# Designing a nanobody against an Aquimarina DUF2147 protein

The target was a DUF2147 domain-containing protein from Aquimarina, possibly a single domain of it.

Target sequence: MKNILLIISLFVYSVATAQKSTDNFEGNWKMEEGFIVHIDKEEKIFRGTIVKKNKVILENIAFENNQWTATLIKPKDGKKVNCTLLLEGQKLKVIVKKGFVSKTLTWSKQL

Starting nanobody, numbered sequentially along the chain: DVQLQASGGGSVQAGGSLRLSCVASQNVLSFLTMGWYRQVPGSQRERVALISNTVIIYAGSVEGRFTISRDNAKNSIYLQMNNLKPEDSAVYYCRAKKGREYWGQGTQVTVSS

In silico complex, binder last:
Amino acid sequence: MKNILLIISLFVYSVATAQKSTDNFEGNWKMEEGFIVHIDKEEKIFRGTIVKKNKVILENIAFENNQWTATLIKPKDGKKVNCTLLLEGQKLKVIVKKGFVSKTLTWSKQL
Amino acid sequence: DVQLQASGGGSVQAGGSLRLSCVASQNVLSFLTMGWYRQVPGSQRERVALISNTVIIYAGSVEGRFTISRDNAKNSIYLQMNNLKPEDSAVYYCRAKKGREYWGQGTQVTVSS
């Protein structure tokens, strides 16, 4: 009973948060670890850089099939993984799917 | 419309210094970001330094050697380039963002070994 209701809620939530090609990720975003990611749009291309490390963390940001896809570059080892970006108010969700499991990183807008 | 005028390029031996200037036709604090970019023939333009009201970012290859700054009274940003290397040779461009992107004319920097 409860599991069926949760599945229905997840589907409804996904539809309610549909992404737009005009979404703007520019700004400063605080990672849960406390680092700041600066996302800039240069010549119509978004790129995310960790400010203090001066390292690219988000690249290949593209709008395809009504969603934003990107490459996340893990700061510790430089390993690249595919992700989805979701802009929800003052939160930027970075969603990494692996098999049946997904991991969501939540970065908070900074002033 | 926004106009950006870059200057200060030139030729210098490795280990030398140069200071680039970029004068804007508007108050430099009104831009979301301003920055310096460089390009060698056959390559894409790369970000060297970026400045906003809240952050400064440098390319890893110039960190510790280059310093970006602003002077609101002169509507200018600067790039102080110290300990220059031959790899720093490029055309340097000033960029400002306020809704649209605005680019200055390039100024050539040539570092001889």
């Amino acid at each position: 009973m409860k599991n069926i209701l949760l599945i229905i809620s997840l589907f409804v939530y996904s539809v309610a948060t549909a992404q737009k090609s005009t979404d703007n990720f520019e700004g400063n975003w605080k990672m849960e670890e406390g680092f700041i990611v600066h996302i800039d749009k240069e010549e119509k291309i978004f790129r995310g850089t960790i400010v203090k490390k001066n390292k690219v963390i988000l690249e290949n940001i593209a709008f395809e099939n009504n969603q934003w896809t990107a490459t996340l570059i893990k700061p510790k080892d430089g390993k690249k993984v595919n992700c989805t970006l979701l802009l929800e108010g003052q939160k930027l969700k970075v969603i990494v799917k692996k098999g049946f499991v997904s991991k969501t990183l939540t970065w908070s807008k900074q002033l | 419309d926004v106009q950006l005028q870059a200057s200060g390029g030139g030729s210098v031996q490795a280990g030398g210094s140069l200071r680039l200037s970029c004068v804007a036709s508007q108050n430099v604090l009104s831009f979301l970001t301003m920055g310096w970019y460089r390009q060698v023939p056959g390559s894409q333009r790369e970000r060297v330094a970026l400045i906003s009201n809240t952050v400064i970012i440098y390319a890893g290859s110039v960190e510790g050697r280059f310093t970006i700054s602003r002077d609101n009274a002169k509507n200018s940003i600067y790039l102080q380039m110290n300990n220059l290397k031959p790899e720093d040779s490029a055309v340097y461009y000033c960029r400002a963002k306020k809704g649209r992107e605005y680019w200055g004319q390039g100024t050539q920097v040539t570092v001889s070994s």

All structures and binding effects described here were computed, and none was measured.

## Design 1: positions 32 and 33

Mutating the nanobody's leucine 32 to isoleucine and threonine 33 to valine ranked far lower than the starting sequence, which remained the parent. These CDR1 residues had only grazed the target's Glu26 and His38, respectively. The variant had no reliable pose, so its contacts could not explain the drop.

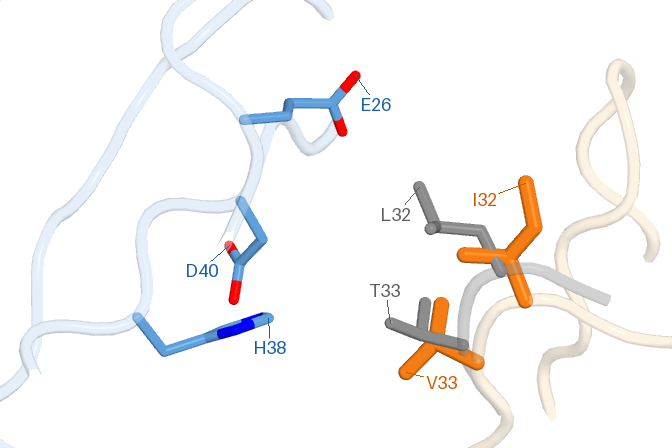
Leucine 32 to isoleucine and threonine 33 to valine near target Glu26, His38 and Asp40, with old side chains gray, new ones orange and the target blue. Only one of the repeated predictions is pictured each time, with dashes for its possible hydrogen bonds; the text counts only contacts that most of the models share.

## Design 2: positions 32 and 33

With leucine 32 to phenylalanine and threonine 33 to serine, the design ranked higher and became the parent. Where leucine had only brushed target Glu26, Phe32 lay against Glu26, Gly27, His38 and Asp40. Ser33 hydrogen-bonded to target Asp40, and the nanobody's Trp103 gained contact with target Glu43. A broad ring beside a small hydroxyl plausibly fitted this surface better, though their contributions were not separated.

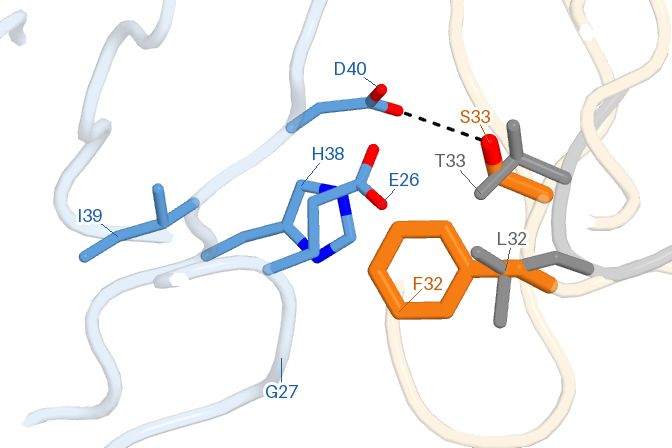
Leucine 32 to phenylalanine and threonine 33 to serine, with target Glu26, Gly27, His38 and Asp40.

## Design 3: positions 33, 54 and 59

Serine 33 to arginine, threonine 54 to valine and alanine 59 to valine together ranked far worse. No dependable pose emerged. Arginine may have been too long for Ser33's place beside target Asp40, while valine in CDR2 lacked the hydroxyl with which Thr54 could bond to target Asn28. Ala59 had hardly reached target Asn54.

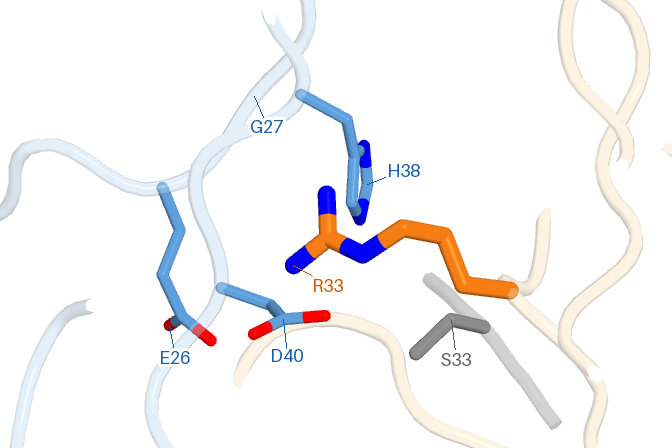
Serine 33 to arginine, with target Glu26, His38 and Asp40.

## Design 4: positions 32, 33 and 57

The predicted effect of phenylalanine 32 to aspartate, serine 33 to leucine and isoleucine 57 to phenylalanine was strongly negative. The model could not place this variant with confidence. It gave up the CDR1 ring and hydroxyl, and enlarged CDR2's Ile57, which had nestled against target His38, Thr49 and Val51. Any of these could have mattered.

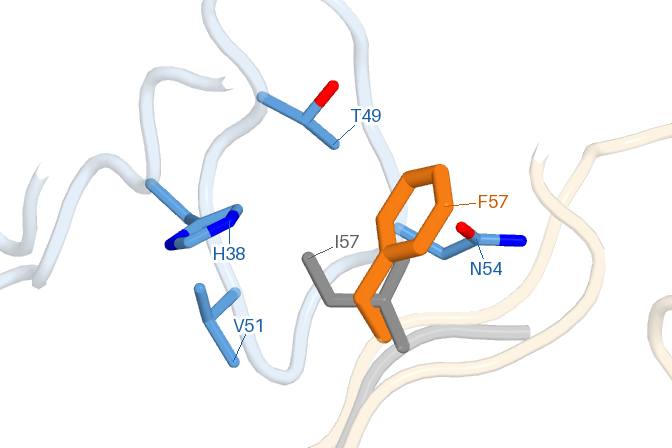
Isoleucine 57 to phenylalanine, with target His38, Thr49 and Val51.

## Design 5: positions 33, 55 and 97

Changing serine 33, valine 55 and lysine 97 each to asparagine put the design far behind in the prediction, with no trustworthy pose. In the parent, Ser33 had bonded to target Asp40, and CDR2's Val55 had made a nonpolar contact with target Val51. Lys97, in CDR3, had formed a salt bridge with target Glu26 and a hydrogen bond to the Lys41 backbone. The responsible change could not be identified.

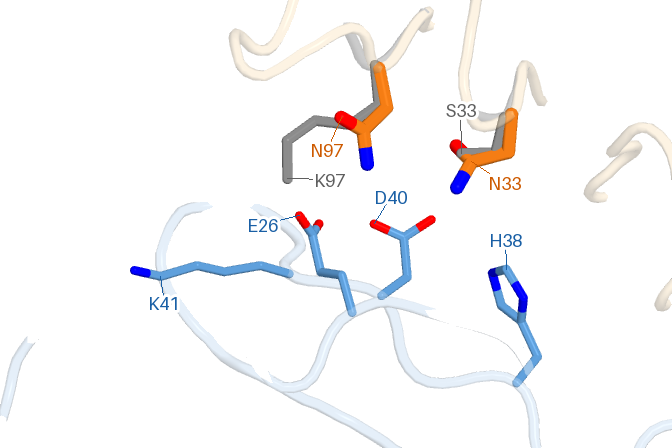
Lysine 97 to asparagine and serine 33 to asparagine, overlaid on the parent's pose near target Glu26, His38, Asp40 and Lys41.

## Design 6: position 101

Glutamate 101 to aspartate, in CDR3, ranked much lower. The shorter side chain kept the hydrogen bond to the target's Glu43 backbone but no longer rested against Glu42 and Glu43. Although the nanobody's Trp103 gained a hydrogen bond to Glu43, both Phe32 and Ser33 lost touch with target Asp40. Since the charge was unchanged, glutamate's length probably helped seat the wider interface.

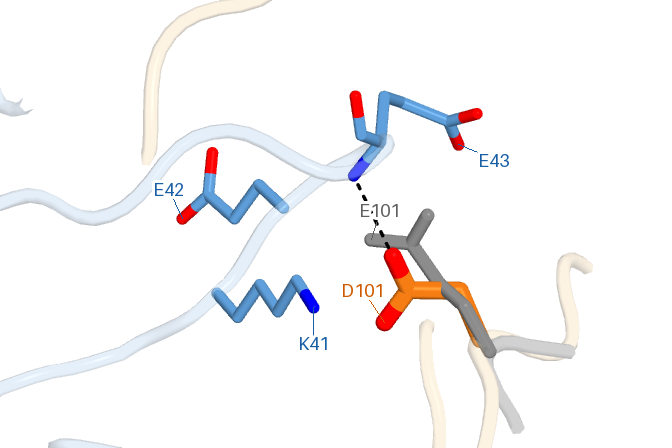
Glutamate 101 to aspartate, with target Lys41, Glu42 and Glu43.

## Design 7: positions 32, 54 and 95

A design combining phenylalanine 32 to arginine, threonine 54 to serine and arginine 95 to lysine ranked far worse. Its placement was uncertain. Besides replacing the ring and Asn28's hydrogen-bond partner, it altered CDR3's Arg95, which had engaged target Asp40 by a salt bridge and the Lys41 backbone by a hydrogen bond. Lysine retains the charge but may not reproduce arginine's reach and bonding geometry.

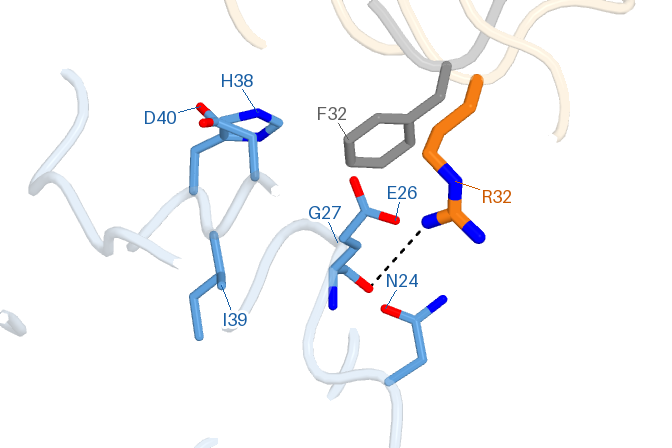
Phenylalanine 32 to arginine, with target Glu26, Gly27, His38 and Asp40.

## Design 8: position 97

On its own, lysine 97 to asparagine came out ahead in the prediction and was carried forward. The salt bridge to target Glu26 and the bond to the Lys41 backbone gave way to hydrogen bonds with Glu26 and Asp40. Elsewhere, the nanobody's Arg47 settled against target Glu42, while Glu101 drew back from Glu43. A compact amide apparently suited these acids better than a long, flexible cation. The drop in design 5 therefore probably involved its other mutations.

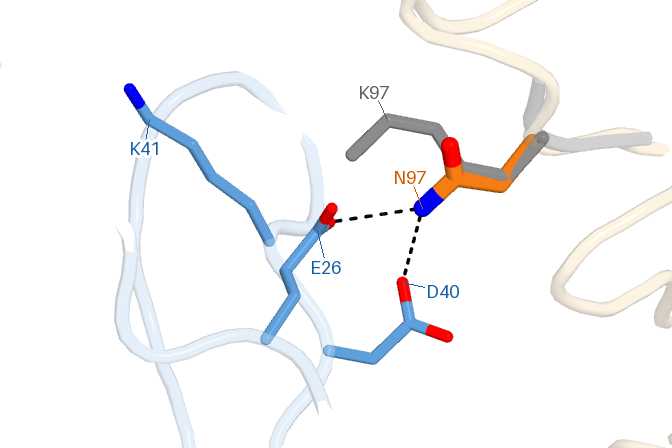
Lysine 97 to asparagine, with target Glu26, Asp40 and Lys41.

## Design 9: positions 29, 53 and 100

Leucine 29 to serine, asparagine 53 to glycine and arginine 100 to glycine had a positive predicted effect, and all were kept in the new parent. These positions, one in each CDR, made no lasting target contact before or after. The nanobody's Glu101 regained its packing against target Glu43, and its Arg47 lost that against Glu42. The contacts did not explain the gain, though smaller residues may have let the loops adjust.

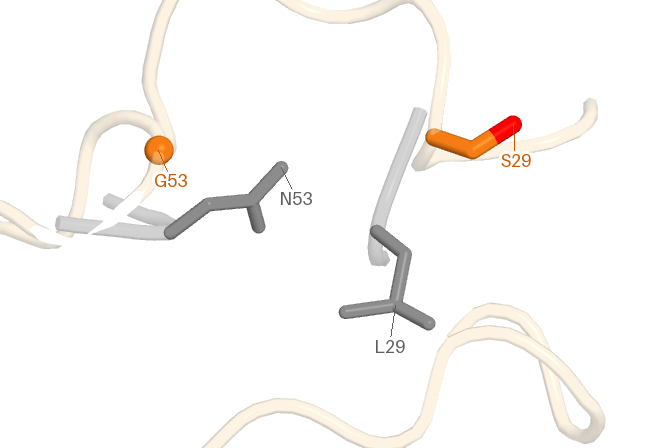
Asparagine 53 to glycine and leucine 29 to serine, with no target residue near enough to draw.

## Design 10: positions 32 and 50

Phenylalanine 32 to asparagine with leucine 50 to threonine ranked far lower. The ring had spanned target Glu26, Gly27, His38, Ile39 and Asp40, whereas Asn32 retained only Glu26. In CDR2, Thr50 just skimmed target His38, which leucine had pressed against. The nanobody's Ser52 gained a backbone hydrogen bond with target Asn28, but Arg47 lost its bond to Thr49 and Glu101 its packing against Glu43. The smaller, polar pair probably left too much surface uncovered.

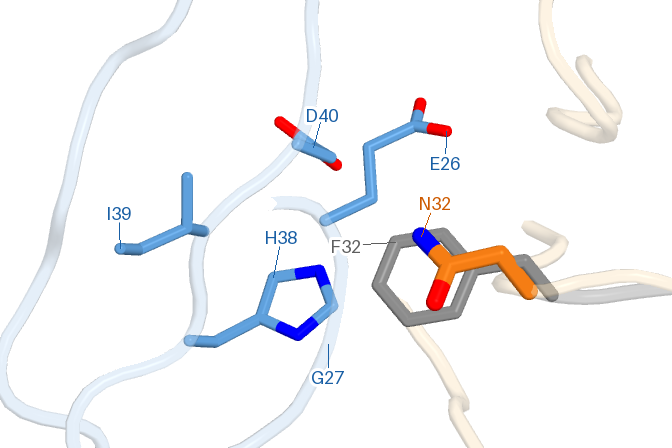
Phenylalanine 32 to asparagine, with target Glu26, Gly27, His38, Ile39 and Asp40.

## Design 11: positions 56, 95 and 101

Isoleucine 56 to proline, arginine 95 to glutamine and glutamate 101 to leucine left the design well behind in the prediction. No convincing pose was found. Glutamine could not maintain Arg95's salt bridge to target Asp40, and leucine's side chain could not hydrogen-bond to the Glu43 backbone. Ile56 had only grazed target Val51, but proline might have distorted CDR2.

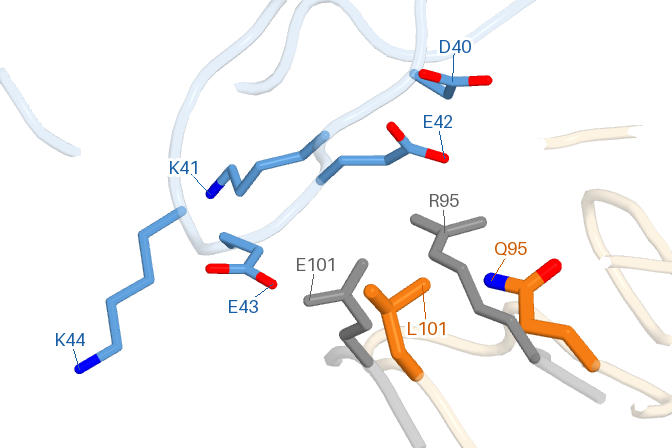
Glutamate 101 to leucine and arginine 95 to glutamine, with target Asp40, Lys41, Glu42 and Glu43.

## Design 12: position 59

Alanine 59 to glutamate ranked about level with the parent and was not adopted. Both side chains made only glancing contact with target Asn54, suggesting that this edge of CDR2 had room for extra length and charge.

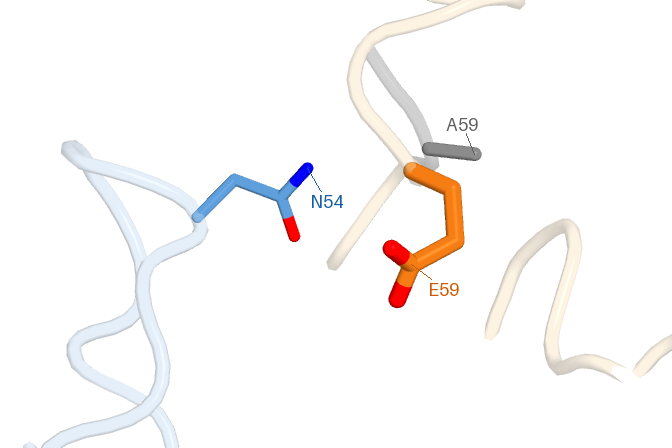
Alanine 59 to glutamate, with target Asn54.

## Design 13: position 56

The predicted effect of isoleucine 56 to valine was essentially neutral, so the parent stayed. Either residue only brushed target Val51, and the missing methyl group seemed to contribute little.

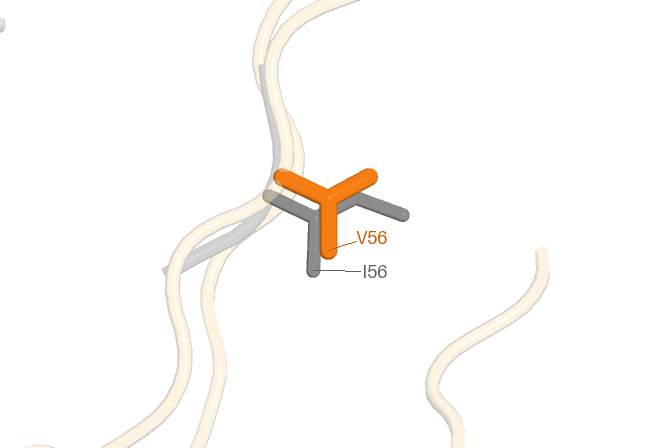
Isoleucine 56 to valine, with no target residue close enough to appear.

## Design 14: position 32

Phenylalanine 32 to aspartate ranked far worse. This single mutation was enough to leave the complex without a reliable pose. It removed the broad ring and would have brought a negative charge near target Glu26 and Asp40, so lost packing and repulsion were both plausible causes. It could also have accounted for the drop in design 4.

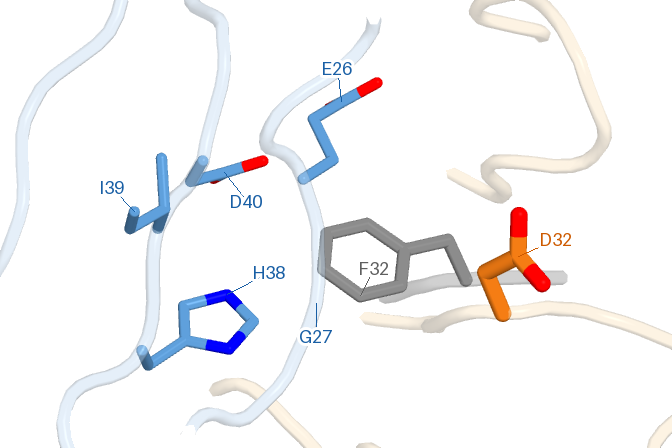
Phenylalanine 32 to aspartate, with target Glu26, Gly27, His38 and Asp40.

## Design 15: position 50

Leucine 50 to phenylalanine came out far behind in the prediction. The ring kept the contact with target His38 and also reached Asp40, while the nanobody's Glu101 lost its packing against Glu43. These shifts hardly explained so large a drop, but the ring may have crowded the polar groups around Asp40.

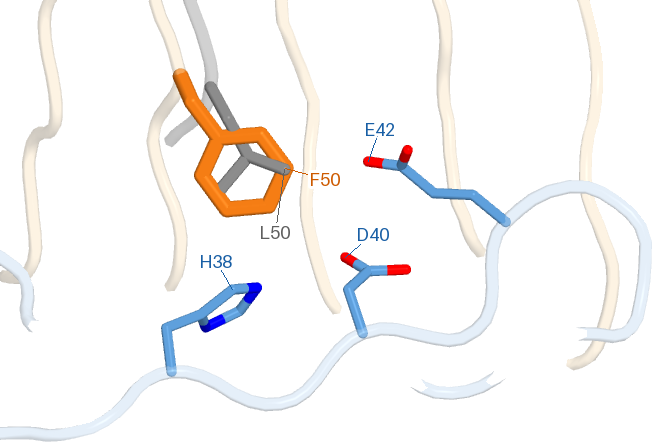
Leucine 50 to phenylalanine, with target His38, Asp40 and Glu42.

## Design 16: positions 32 and 58

Phenylalanine 32 to serine, paired with tyrosine 58 to glycine, ranked much lower. The model found no secure placement. Serine was too small to cover the ring's patch of target. Tyr58's hydrogen bond with target Asn54 was a backbone interaction, so glycine need not have abolished it, but might have loosened CDR2.

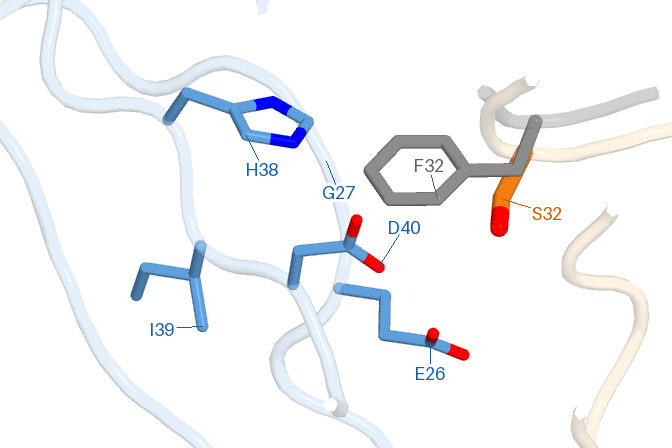
Phenylalanine 32 to serine, with target Glu26, Gly27, His38 and Asp40.

## Design 17: positions 33 and 97

For serine 33 to valine with asparagine 97 to tyrosine, the predicted effect was sharply negative. The pose was unresolved. Both parent residues had hydrogen-bonded to target Asp40, and Asn97 also to Glu26. Valine lacks a hydroxyl and tyrosine is much bulkier than asparagine, so either could have disrupted this network.

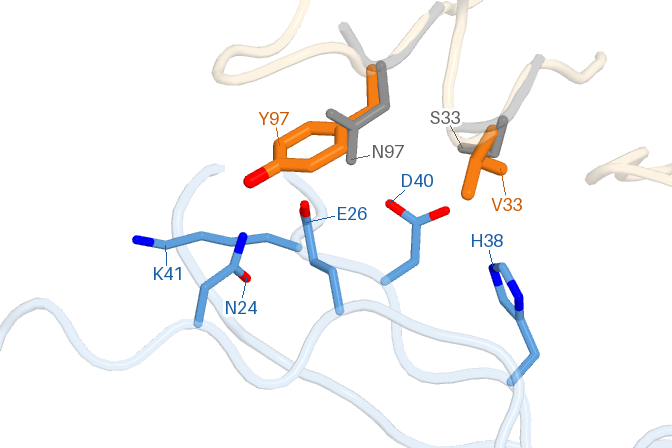
Asparagine 97 to tyrosine and serine 33 to valine, overlaid on the parent's pose near target Glu26, His38 and Asp40.

## Design 18: positions 32, 34 and 55

Phenylalanine 32 to tyrosine, methionine 34 to valine and valine 55 to leucine ranked far worse. Tyr32 preserved most of the ring's packing and added hydrogen bonds to target His38 and the backbones of Gly27 and Ile39. Leu55 still touched target Asn28 but lost Val51. Position 34 had no stable target contact in either form, though it might have supported CDR1 from within. The extra hydrogen bonds did not ensure a better rank, and no single mutation could be blamed.

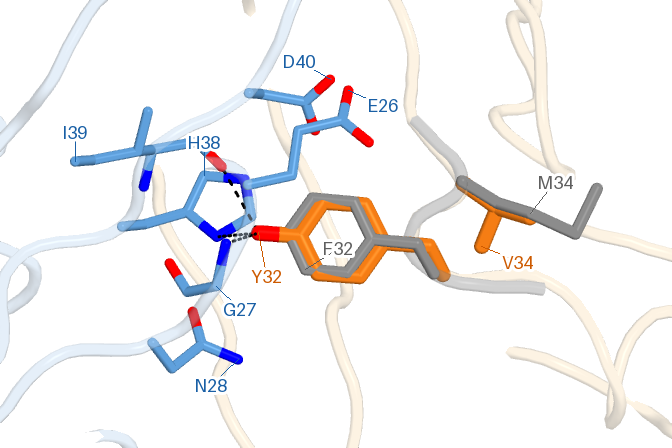
Phenylalanine 32 to tyrosine and methionine 34 to valine, with target Glu26, Gly27, His38 and Ile39.

## Design 19: positions 32 and 52

Phenylalanine 32 to glutamate and serine 52 to threonine together ranked far lower, and gave no credible pose. As in design 14, an acid replaced the ring beside target Glu26 and Asp40, which may have been sufficient. Threonine might also have disturbed the hydrogen bond from CDR2's Ser52 to target Asn28.

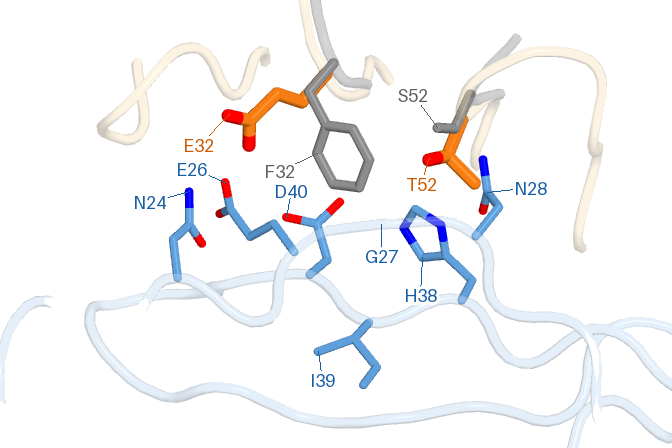
Phenylalanine 32 to glutamate and serine 52 to threonine, overlaid on the parent's pose near target Glu26, Asn28, His38 and Asp40.

## What this target wants from a binder

Design 9 was the best overall, ranking far higher than the start with a confidently predicted interface. It carried the new residues Ser29, Phe32, Ser33, Gly53, Asn97 and Gly100.

Final sequence: DVQLQASGGGSVQAGGSLRLSCVASQNVSSFFSMGWYRQVPGSQRERVALISGTVIIYAGSVEGRFTISRDNAKNSIYLQMNNLKPEDSAVYYCRANKGGEYWGQGTQVTVSS

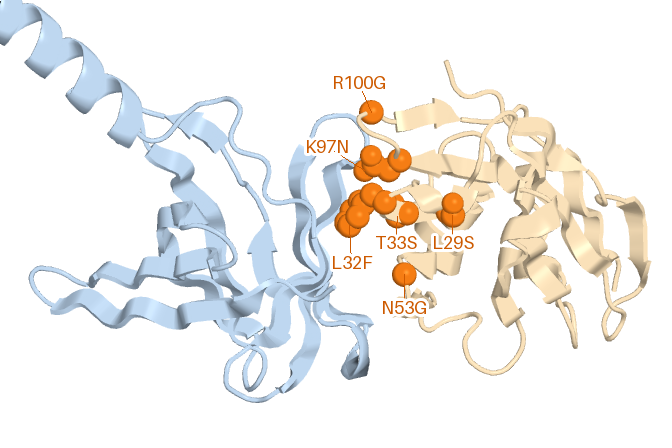
The final complex, with the target pale blue, the nanobody pale orange and side chains that differ from the start as orange spheres.

The predictions favored phenylalanine at nanobody position 32, covering target Glu26, Gly27 and His38 through Asp40. Around Asp40 they favored a polar set: a small hydroxyl at 33, arginine at 95, and asparagine at 97, which also reached Glu26. At 101, glutamate was preferred to aspartate against target Glu42 and Glu43. The framework's Tyr37 and Arg47, never varied, supplied a hydrogen bond and a salt bridge to Glu42, although Arg47 also sat near the like charge of the target's own Arg47.

In CDR2, the favored design used aliphatic side chains: Leu50 against target His38, Val55 against Asn28 and Val51, and Ile57 against His38, Thr49 and Val51. Its Ser52 and Tyr58 hydrogen-bonded to target Asn28 and Asn54, respectively. Positions 56 and 59 tolerated valine and glutamate without predicted gain.

The clearest changes to avoid, each tested alone, were aspartate at 32 or 101 and phenylalanine at 50. The predictions also disfavored small polar or charged replacements for Phe32 generally, and anything larger than serine at 33, though that evidence came mostly from combined mutations.